Mutating a nanobody against a Rhodospirillales cupin

The target is a cupin from a Rhodospirillales bacterium, possibly one domain of the full protein: MIGDFNEIDIEGGWETPEGYPPTVGSKILSGGLDEANRTGRCTLLMRYLPGTDDPRVLSHDFFEEVWVLDGEMDWLDADGGIVQHIPKNSYVCRPPHVPHGPFRSKTGCLILVNFYYADEGE

The starting nanobody, numbered sequentially along the chain, is: QVQLQESGGGLVQPGGSLRLSCSASGSISSIYSVGWYRQALGKQRELVANIFSDGRIIYIDSVKGRFTISRDNAKNMVYLQMNSLKPEDTAVYFCNAFKVKDEYSGSGSNYWGQGTQVTVSS

Co-folded model of the target and the binder:
Amino acid sequence: MIGDFNEIDIEGGWETPEGYPPTVGSKILSGGLDEANRTGRCTLLMRYLPGTDDPRVLSHDFFEEVWVLDGEMDWLDADGGIVQHIPKNSYVCRPPHVPHGPFRSKTGCLILVNFYYADEGE
Amino acid sequence: QVQLQESGGGLVQPGGSLRLSCSASGSISSIYSVGWYRQALGKQRELVANIFSDGRIIYIDSVKGRFTISRDNAKNMVYLQMNSLKPEDTAVYFCNAFKVKDEYSGSGSNYWGQGTQVTVSS
Repeated sequence: MIGDFNEIDIEGGWETPEGYPPTVGSKILSGGLDEANRTGRCTLLMRYLPGTDDPRVLSHDFFEEVWVLDGEMDWLDADGGIVQHIPKNSYVCRPPHVPHGPFRSKTGCLILVNFYYADEGE
Repeated sequence: QVQLQESGGGLVQPGGSLRLSCSASGSISSIYSVGWYRQALGKQRELVANIFSDGRIIYIDSVKGRFTISRDNAKNMVYLQMNSLKPEDTAVYFCNAFKVKDEYSGSGSNYWGQGTQVTVSS
């Protein structure tokens, strides 16, 4: 029910988002994006299994906020070198069109993700 | 497009062994990883084992030490050797291939076989 506390099962029920490696799972907690109309917001959990390797460099036209709730990940350069180690309790807000990735997670991680289109200049 | 076909499932007693095979055909030149997933009745599909193009392998904790993933690149085959089988390993096992079209476009695709039933009777 919207507006109530909900107990989230982090042990199962994960679905791999379209285009992601199968070691990545997600759960939509609330909302959704309408990319065609550039509206909406979505809050989701993402779970990376230990050893996950996502070689993609991503860019999108909405804001992305990420909080690392558990575990860790590494941001990699094109040659596979570690640009930044990203431990538990790391946070980032990525404005639209900022490229990000590739990522790897040696131990796996759980992250809270918020996607949204913001009002311009307001 | 990638076509995947599993074989090797069956009925086995606890403690027994099975070897699953997966043949891949079609547009296989850009496959980034291949792996095995399983879906028990009433459950969502979960990772079992994955092998990346660079040879790295991951397993879920519940199968480590019991299951071994391997591949034969000359034959485009992926195998899952399952030893010390337990009733909780009962599921339909699916072969997966993850293909990256262009890492800078953020495109990735998952391909699945039709699955093979593994039943471990207690």

All structures here are modelled, and all binding outcomes are predicted from them rather than measured.

The first design combines R56G in CDR2 with Y104G in CDR3. Binder R56 forms a salt bridge with target D53 but also sits near the like-charged target R104, while binder Y104 rests against target V57. The model says the pair leaves the interface about as strong as before, so the starting sequence remains the baseline, the best design so far. Neither glycine holds a steady contact. Relief from charge repulsion may offset the lost salt bridge.

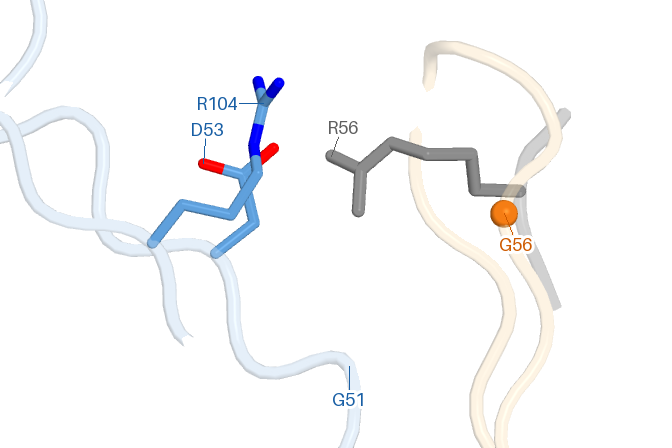
R56G beside target G51, D53 and R104, with the old side chain in gray, the new one in orange and target residues in blue. Each close-up shows one of several predicted models, with close polar atoms joined by dashes; the text counts only contacts that most of the models share.

Next is N110S in CDR3, where the asparagine hydrogen-bonds to the backbone of target Y20. If you make this mutation, predicted binding goes down, and it is dropped. The model cannot place the binder with confidence. Serine can also hydrogen-bond, but it may be too short to reach that backbone.

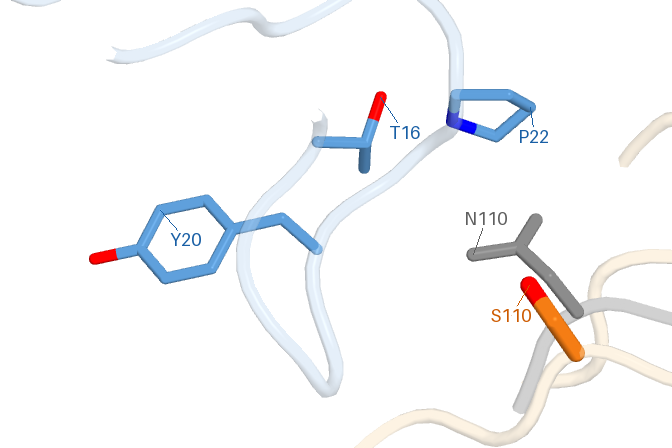
N110S with target T16, Y20 and P22.

Y32L in CDR1 comes with S107N in CDR3. Binder Y32 hydrogen-bonds to target D53 and lies against target P55, whereas S107 only grazes target R56. What happens to predicted binding is that it falls, so the baseline stands. No reliable pose emerges. Leucine has no hydroxyl to offer D53, a plausible cost, though S107N could contribute too.

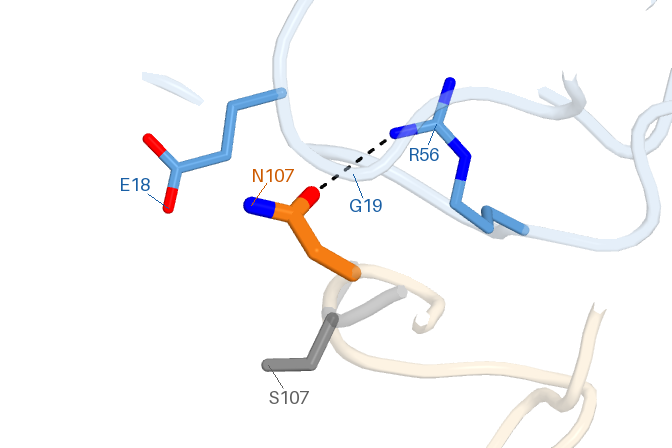
S107N with target E18, G19 and R56.

R56Y puts an aromatic ring in place of the binder arginine that pairs with target D53. Applied to this binder, it is predicted to be detrimental and is not kept. The binding pose becomes uncertain. Since glycine was tolerated here alongside Y104G, lost charge may not be the whole explanation, and the rigid ring may simply fit poorly.

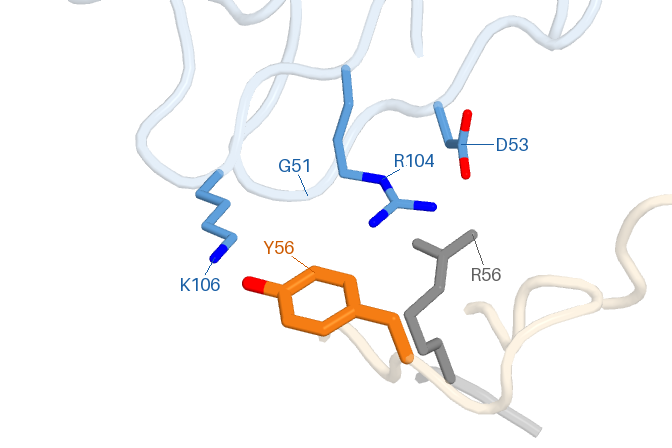
R56Y with target G51, D53, R104 and K106.

F98Y and Y104V both change CDR3. Binder F98 lies along the target loop from G19 to P22, and Y104 touches target V57. Against the baseline, the pair is predicted to be far better, and both mutations carry forward. Y98 still sits on Y20 and P21, reaches target P55, and hydrogen-bonds to the G19 backbone and to target R56. V104 only brushes V57. The likely gain is a hydroxyl that finds polar partners while the ring stays against the loop, although F98Y is not tested alone.

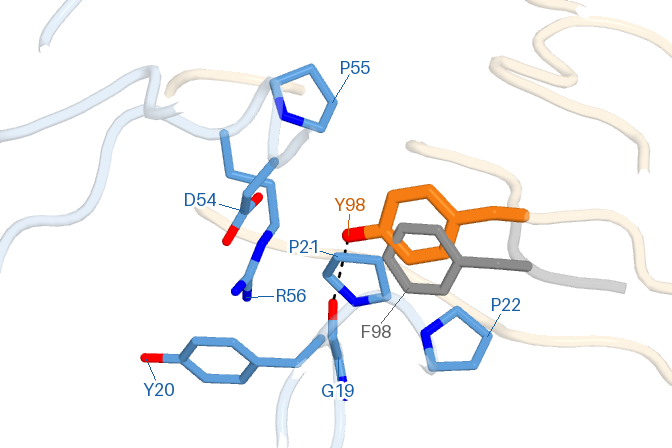
F98Y with target G19 to P22, D54, P55 and R56.

Y32R is paired with V100N in CDR3. Binder Y32 contacts target D53 and P55, and V100 lightly touches target P55 and R56. Relative to the baseline, these mutations sharply lower predicted affinity and are discarded. The model settles on no dependable pose. Arginine might seem a natural partner for D53, but it gives up the flat ring against the proline, while V100N adds polarity nearby. Either could be responsible.

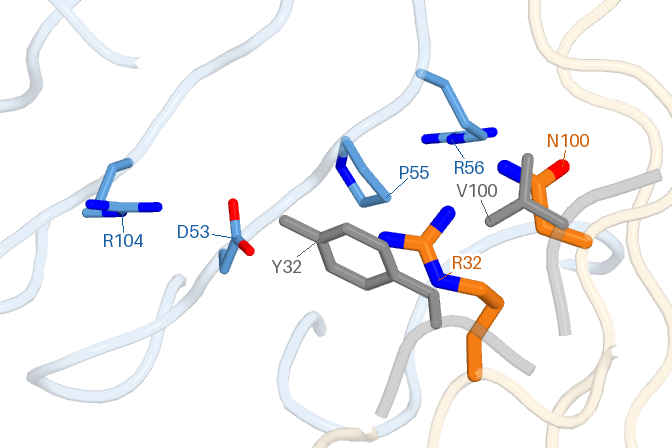
Y32R and V100N with target D53, P55, R56 and R104.

The next design has F52K in CDR2 and G108T in CDR3. Binder F52 leans on target D53, and G108 skims target G19 and R56. The model says this greatly weakens the interface, so neither is kept. K52 still touches D53 but forms no salt bridge, and T108 makes only slight contact with target E18. Losing the aromatic surface or disturbing CDR3 could each matter, but the contacts do not explain so large a drop.

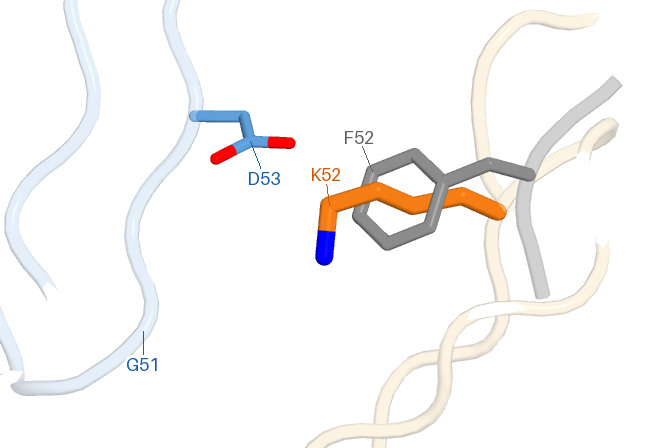
F52K with target G51 and D53.

N110G removes the binder side chain that bonds to the target Y20 backbone and now also touches P22. If you make it, predicted binding drops steeply, and the baseline holds. There is no trustworthy pose. Together with the serine result, this suggests the asparagine helps anchor CDR3 to the target loop.

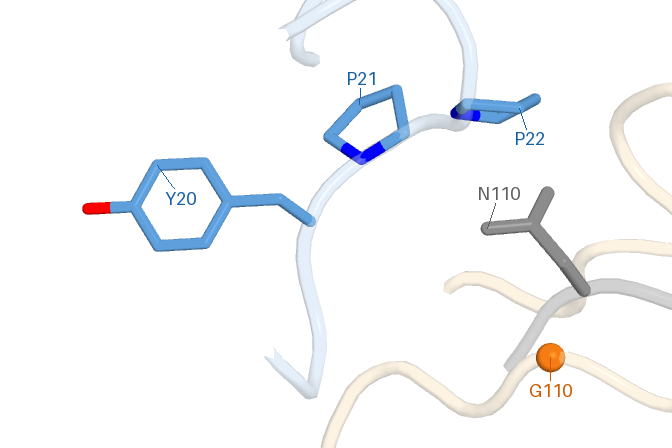
N110G with target Y20, P21 and P22.

Y32N and R56H change two binder residues that engage target D53, one by a hydrogen bond and one by a salt bridge. What happens to predicted binding is that it declines, and the pair is set aside. N32 keeps only the contact with target P55, while H56 bonds to the target G51 backbone. Elsewhere, binder D54 pairs with target R104, binder F52 meets target T52, and V100 settles on P55. These gains apparently fail to replace both polar links to D53.

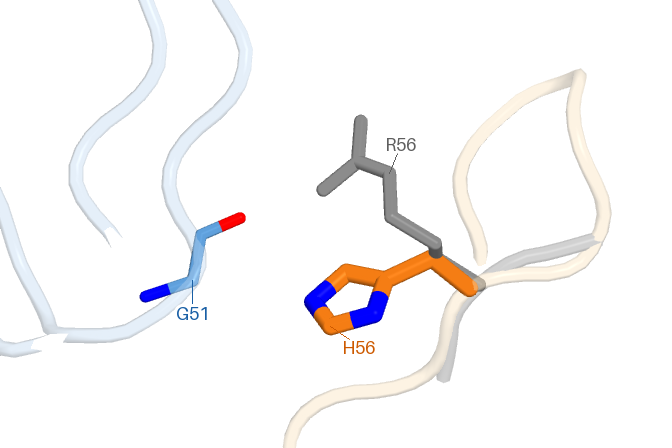
R56H near target G51, with the old binder overlaid on the new pose.

I58Q changes a CDR2 isoleucine that sits against target G51. Applied to the baseline, it is predicted to be beneficial and carries forward. Glutamine touches the same glycine, so the contacts alone do not explain the gain. Glycine leaves its backbone accessible, and an amide may suit that polar surface better than a hydrocarbon does.

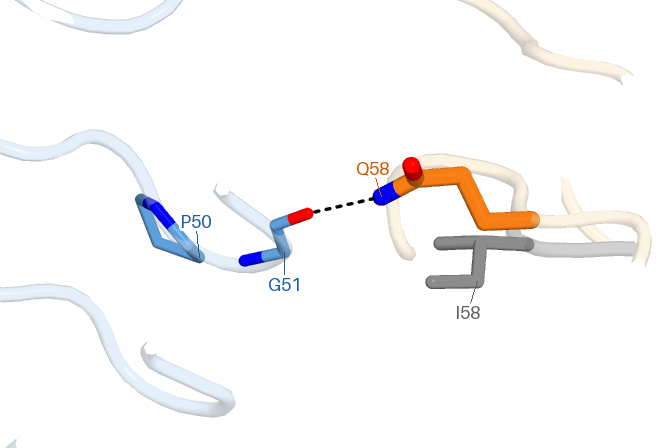
I58Q with target P50 and G51.

I31M in CDR1 comes with G108P in CDR3. Binder I31 has no steady target contact, and G108 is at the fringe of target G19 and R56. The prediction comes out better than the baseline, so both are adopted. M31 stays off the target and P108 only grazes target E18, but their surroundings shift. Binder K101 gains a salt bridge to E18, S109 meets G19, and Y98 picks up P22 while losing its bond to target R56. Proline may hold CDR3 in a useful shape, though its effect cannot be separated from that of I31M.

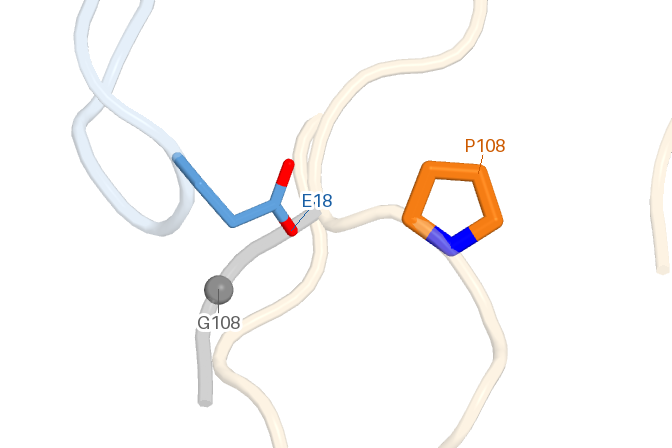
G108P near target E18, with the old binder overlaid on the new pose.

N110F swaps the binder amide bonded to the target Y20 backbone for a large ring. With the updated baseline as reference, it lowers predicted affinity drastically and is rejected. The binder has no convincing placement. Phenylalanine cannot supply that side-chain hydrogen bond, and its bulk may crowd the loop.

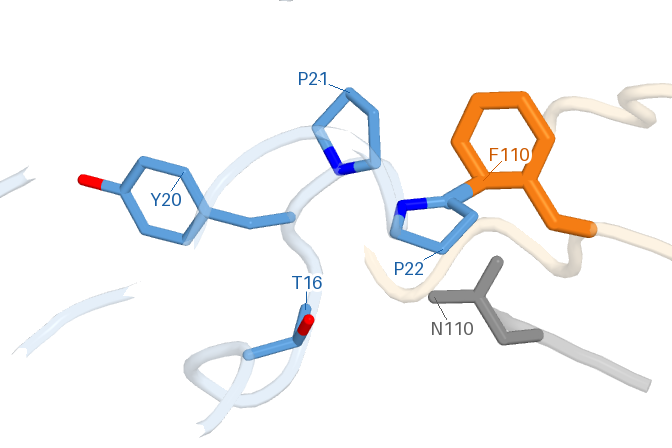
N110F with target T16, Y20, P21 and P22.

S109A removes the hydroxyl from a binder serine resting on target G19. The model says this weakens the interface, so serine stays. A109 has no lasting contact. Binder P108 now lies against target G19 and R56, but the K101 salt bridge to E18 and the Y98 contact with P22 disappear. The serine therefore seems to help position its CDR3 neighbours.

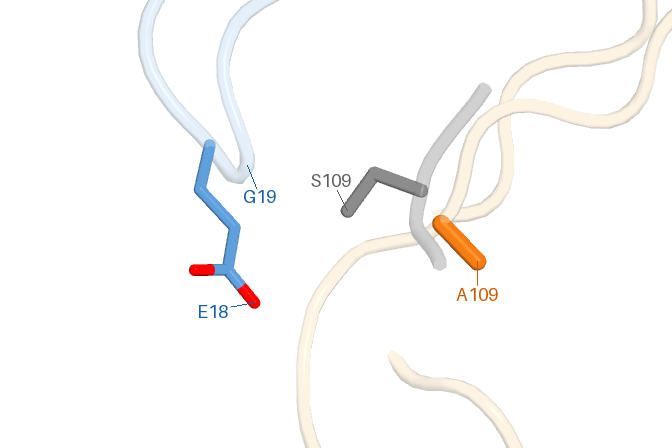
S109A with target E18 and G19.

S109T and N110L change adjacent binder residues that contact target G19 and the Y20 backbone, respectively. If you make both, predicted binding goes down a long way, and the baseline is unchanged. The pose is no longer well defined. Leucine is close to asparagine in size but lacks its amide, which fits the other losses at 110. The extra methyl of threonine may also contribute.

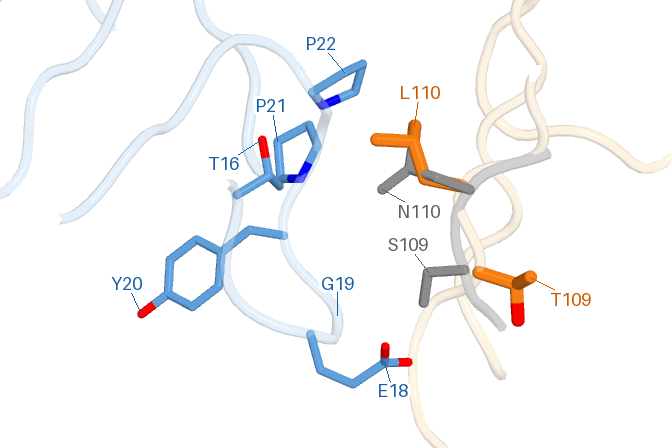
S109T and N110L with target T16 and E18 to P22, with the variant overlaid on the earlier design's pose.

V104G trims a binder valine that by now has no steady contact with the target. What happens to predicted binding is that it stays about level, and the baseline keeps valine. Glycine makes no contact either. This side chain seems to matter little, which makes F98Y the likelier source of the earlier large gain.

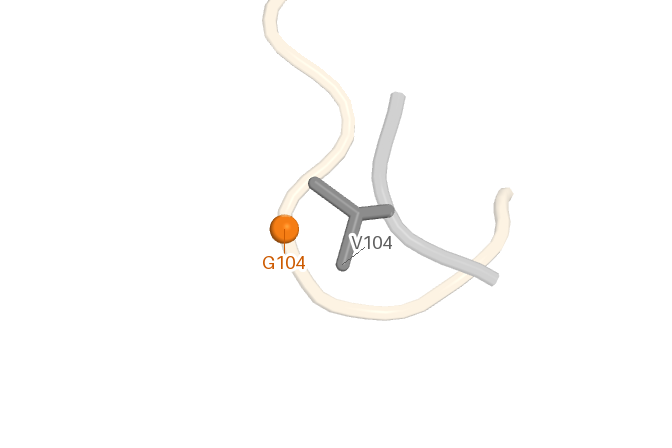
V104G, with no target residue close enough to be drawn.

R56T replaces the binder arginine lying between target D53, its salt-bridge partner, and target R104. Applied to the baseline, it is predicted to be detrimental and is dropped. Threonine holds no steady contact. Losing the salt bridge is a plausible cost, but the contacts do not explain why glycine was tolerated in an earlier background alongside Y104G.

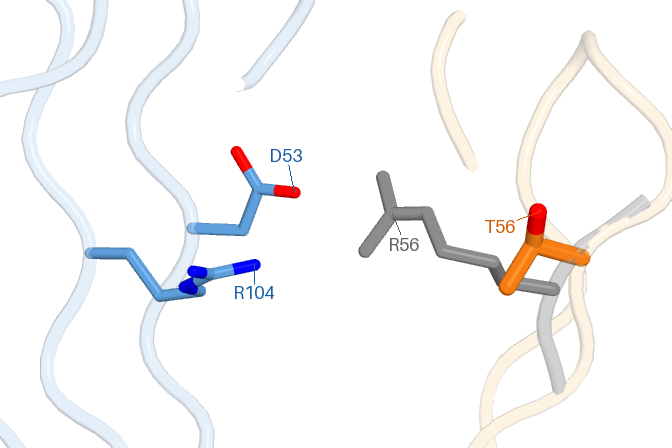
R56T with target D53 and R104.

Y98R and K101R put two arginines into CDR3. Binder Y98 covers target G19 to P22 and P55 and bonds to the G19 backbone, while K101 pairs with target E18. Compared with the baseline, the prediction is far worse, and neither is kept. The model finds no credible pose. K101R preserves the charge, so losing the ring against the prolines is the likelier cause, though this pair cannot prove it.

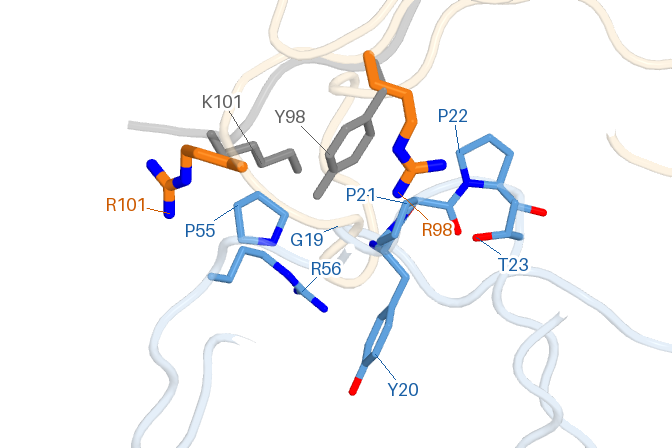
Y98R and K101R with target G19 to T23, P55 and R56, with the variant overlaid on the earlier design's pose.

The best design overall carries I31M, I58Q, F98Y, Y104V and G108P. It has a confidently modelled interface and is predicted to bind far better than the start: QVQLQESGGGLVQPGGSLRLSCSASGSISSMYSVGWYRQALGKQRELVANIFSDGRIQYIDSVKGRFTISRDNAKNMVYLQMNSLKPEDTAVYFCNAYKVKDEVSGSPSNYWGQGTQVTVSS

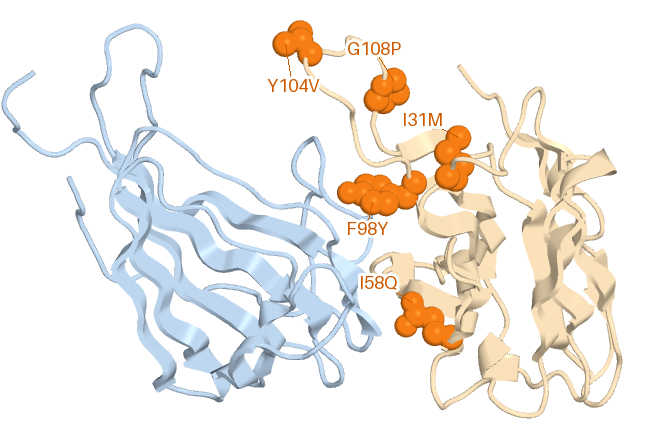
The final complex, with the target in pale blue, the binder in pale orange and side chains that differ from the start as orange spheres.

The predictions favor a binder that covers the target's E18 to P22 loop and hydrogen-bonds to its backbone. That means tyrosine at binder 98, with its ring against the prolines and its hydroxyl available to G19, and asparagine at 110 for Y20. Serine at 109 and lysine at 101, paired with E18, support this arrangement, and proline at 108 may help shape it. Framework Y37 and W112 also rest on target P22, and Q44 bonds to the target W14 backbone, though none of these three is mutated here.

Around target G51 to P55, the predictions favor glutamine at binder 58, which bonds to the G51 backbone in the final model, and arginine at 56 facing D53. Keeping Y32, F52 and V100 also looks sensible, although each is only changed in combination.

The clearest thing to avoid is replacing N110, since smaller and hydrophobic substitutes all lower predicted binding. Alanine at 109 and tyrosine or threonine at 56 are also disfavored, as is every design that trades the ring at 32, 52 or 98 for a positive charge. Binder position 104 appears to be the most forgiving of those tried.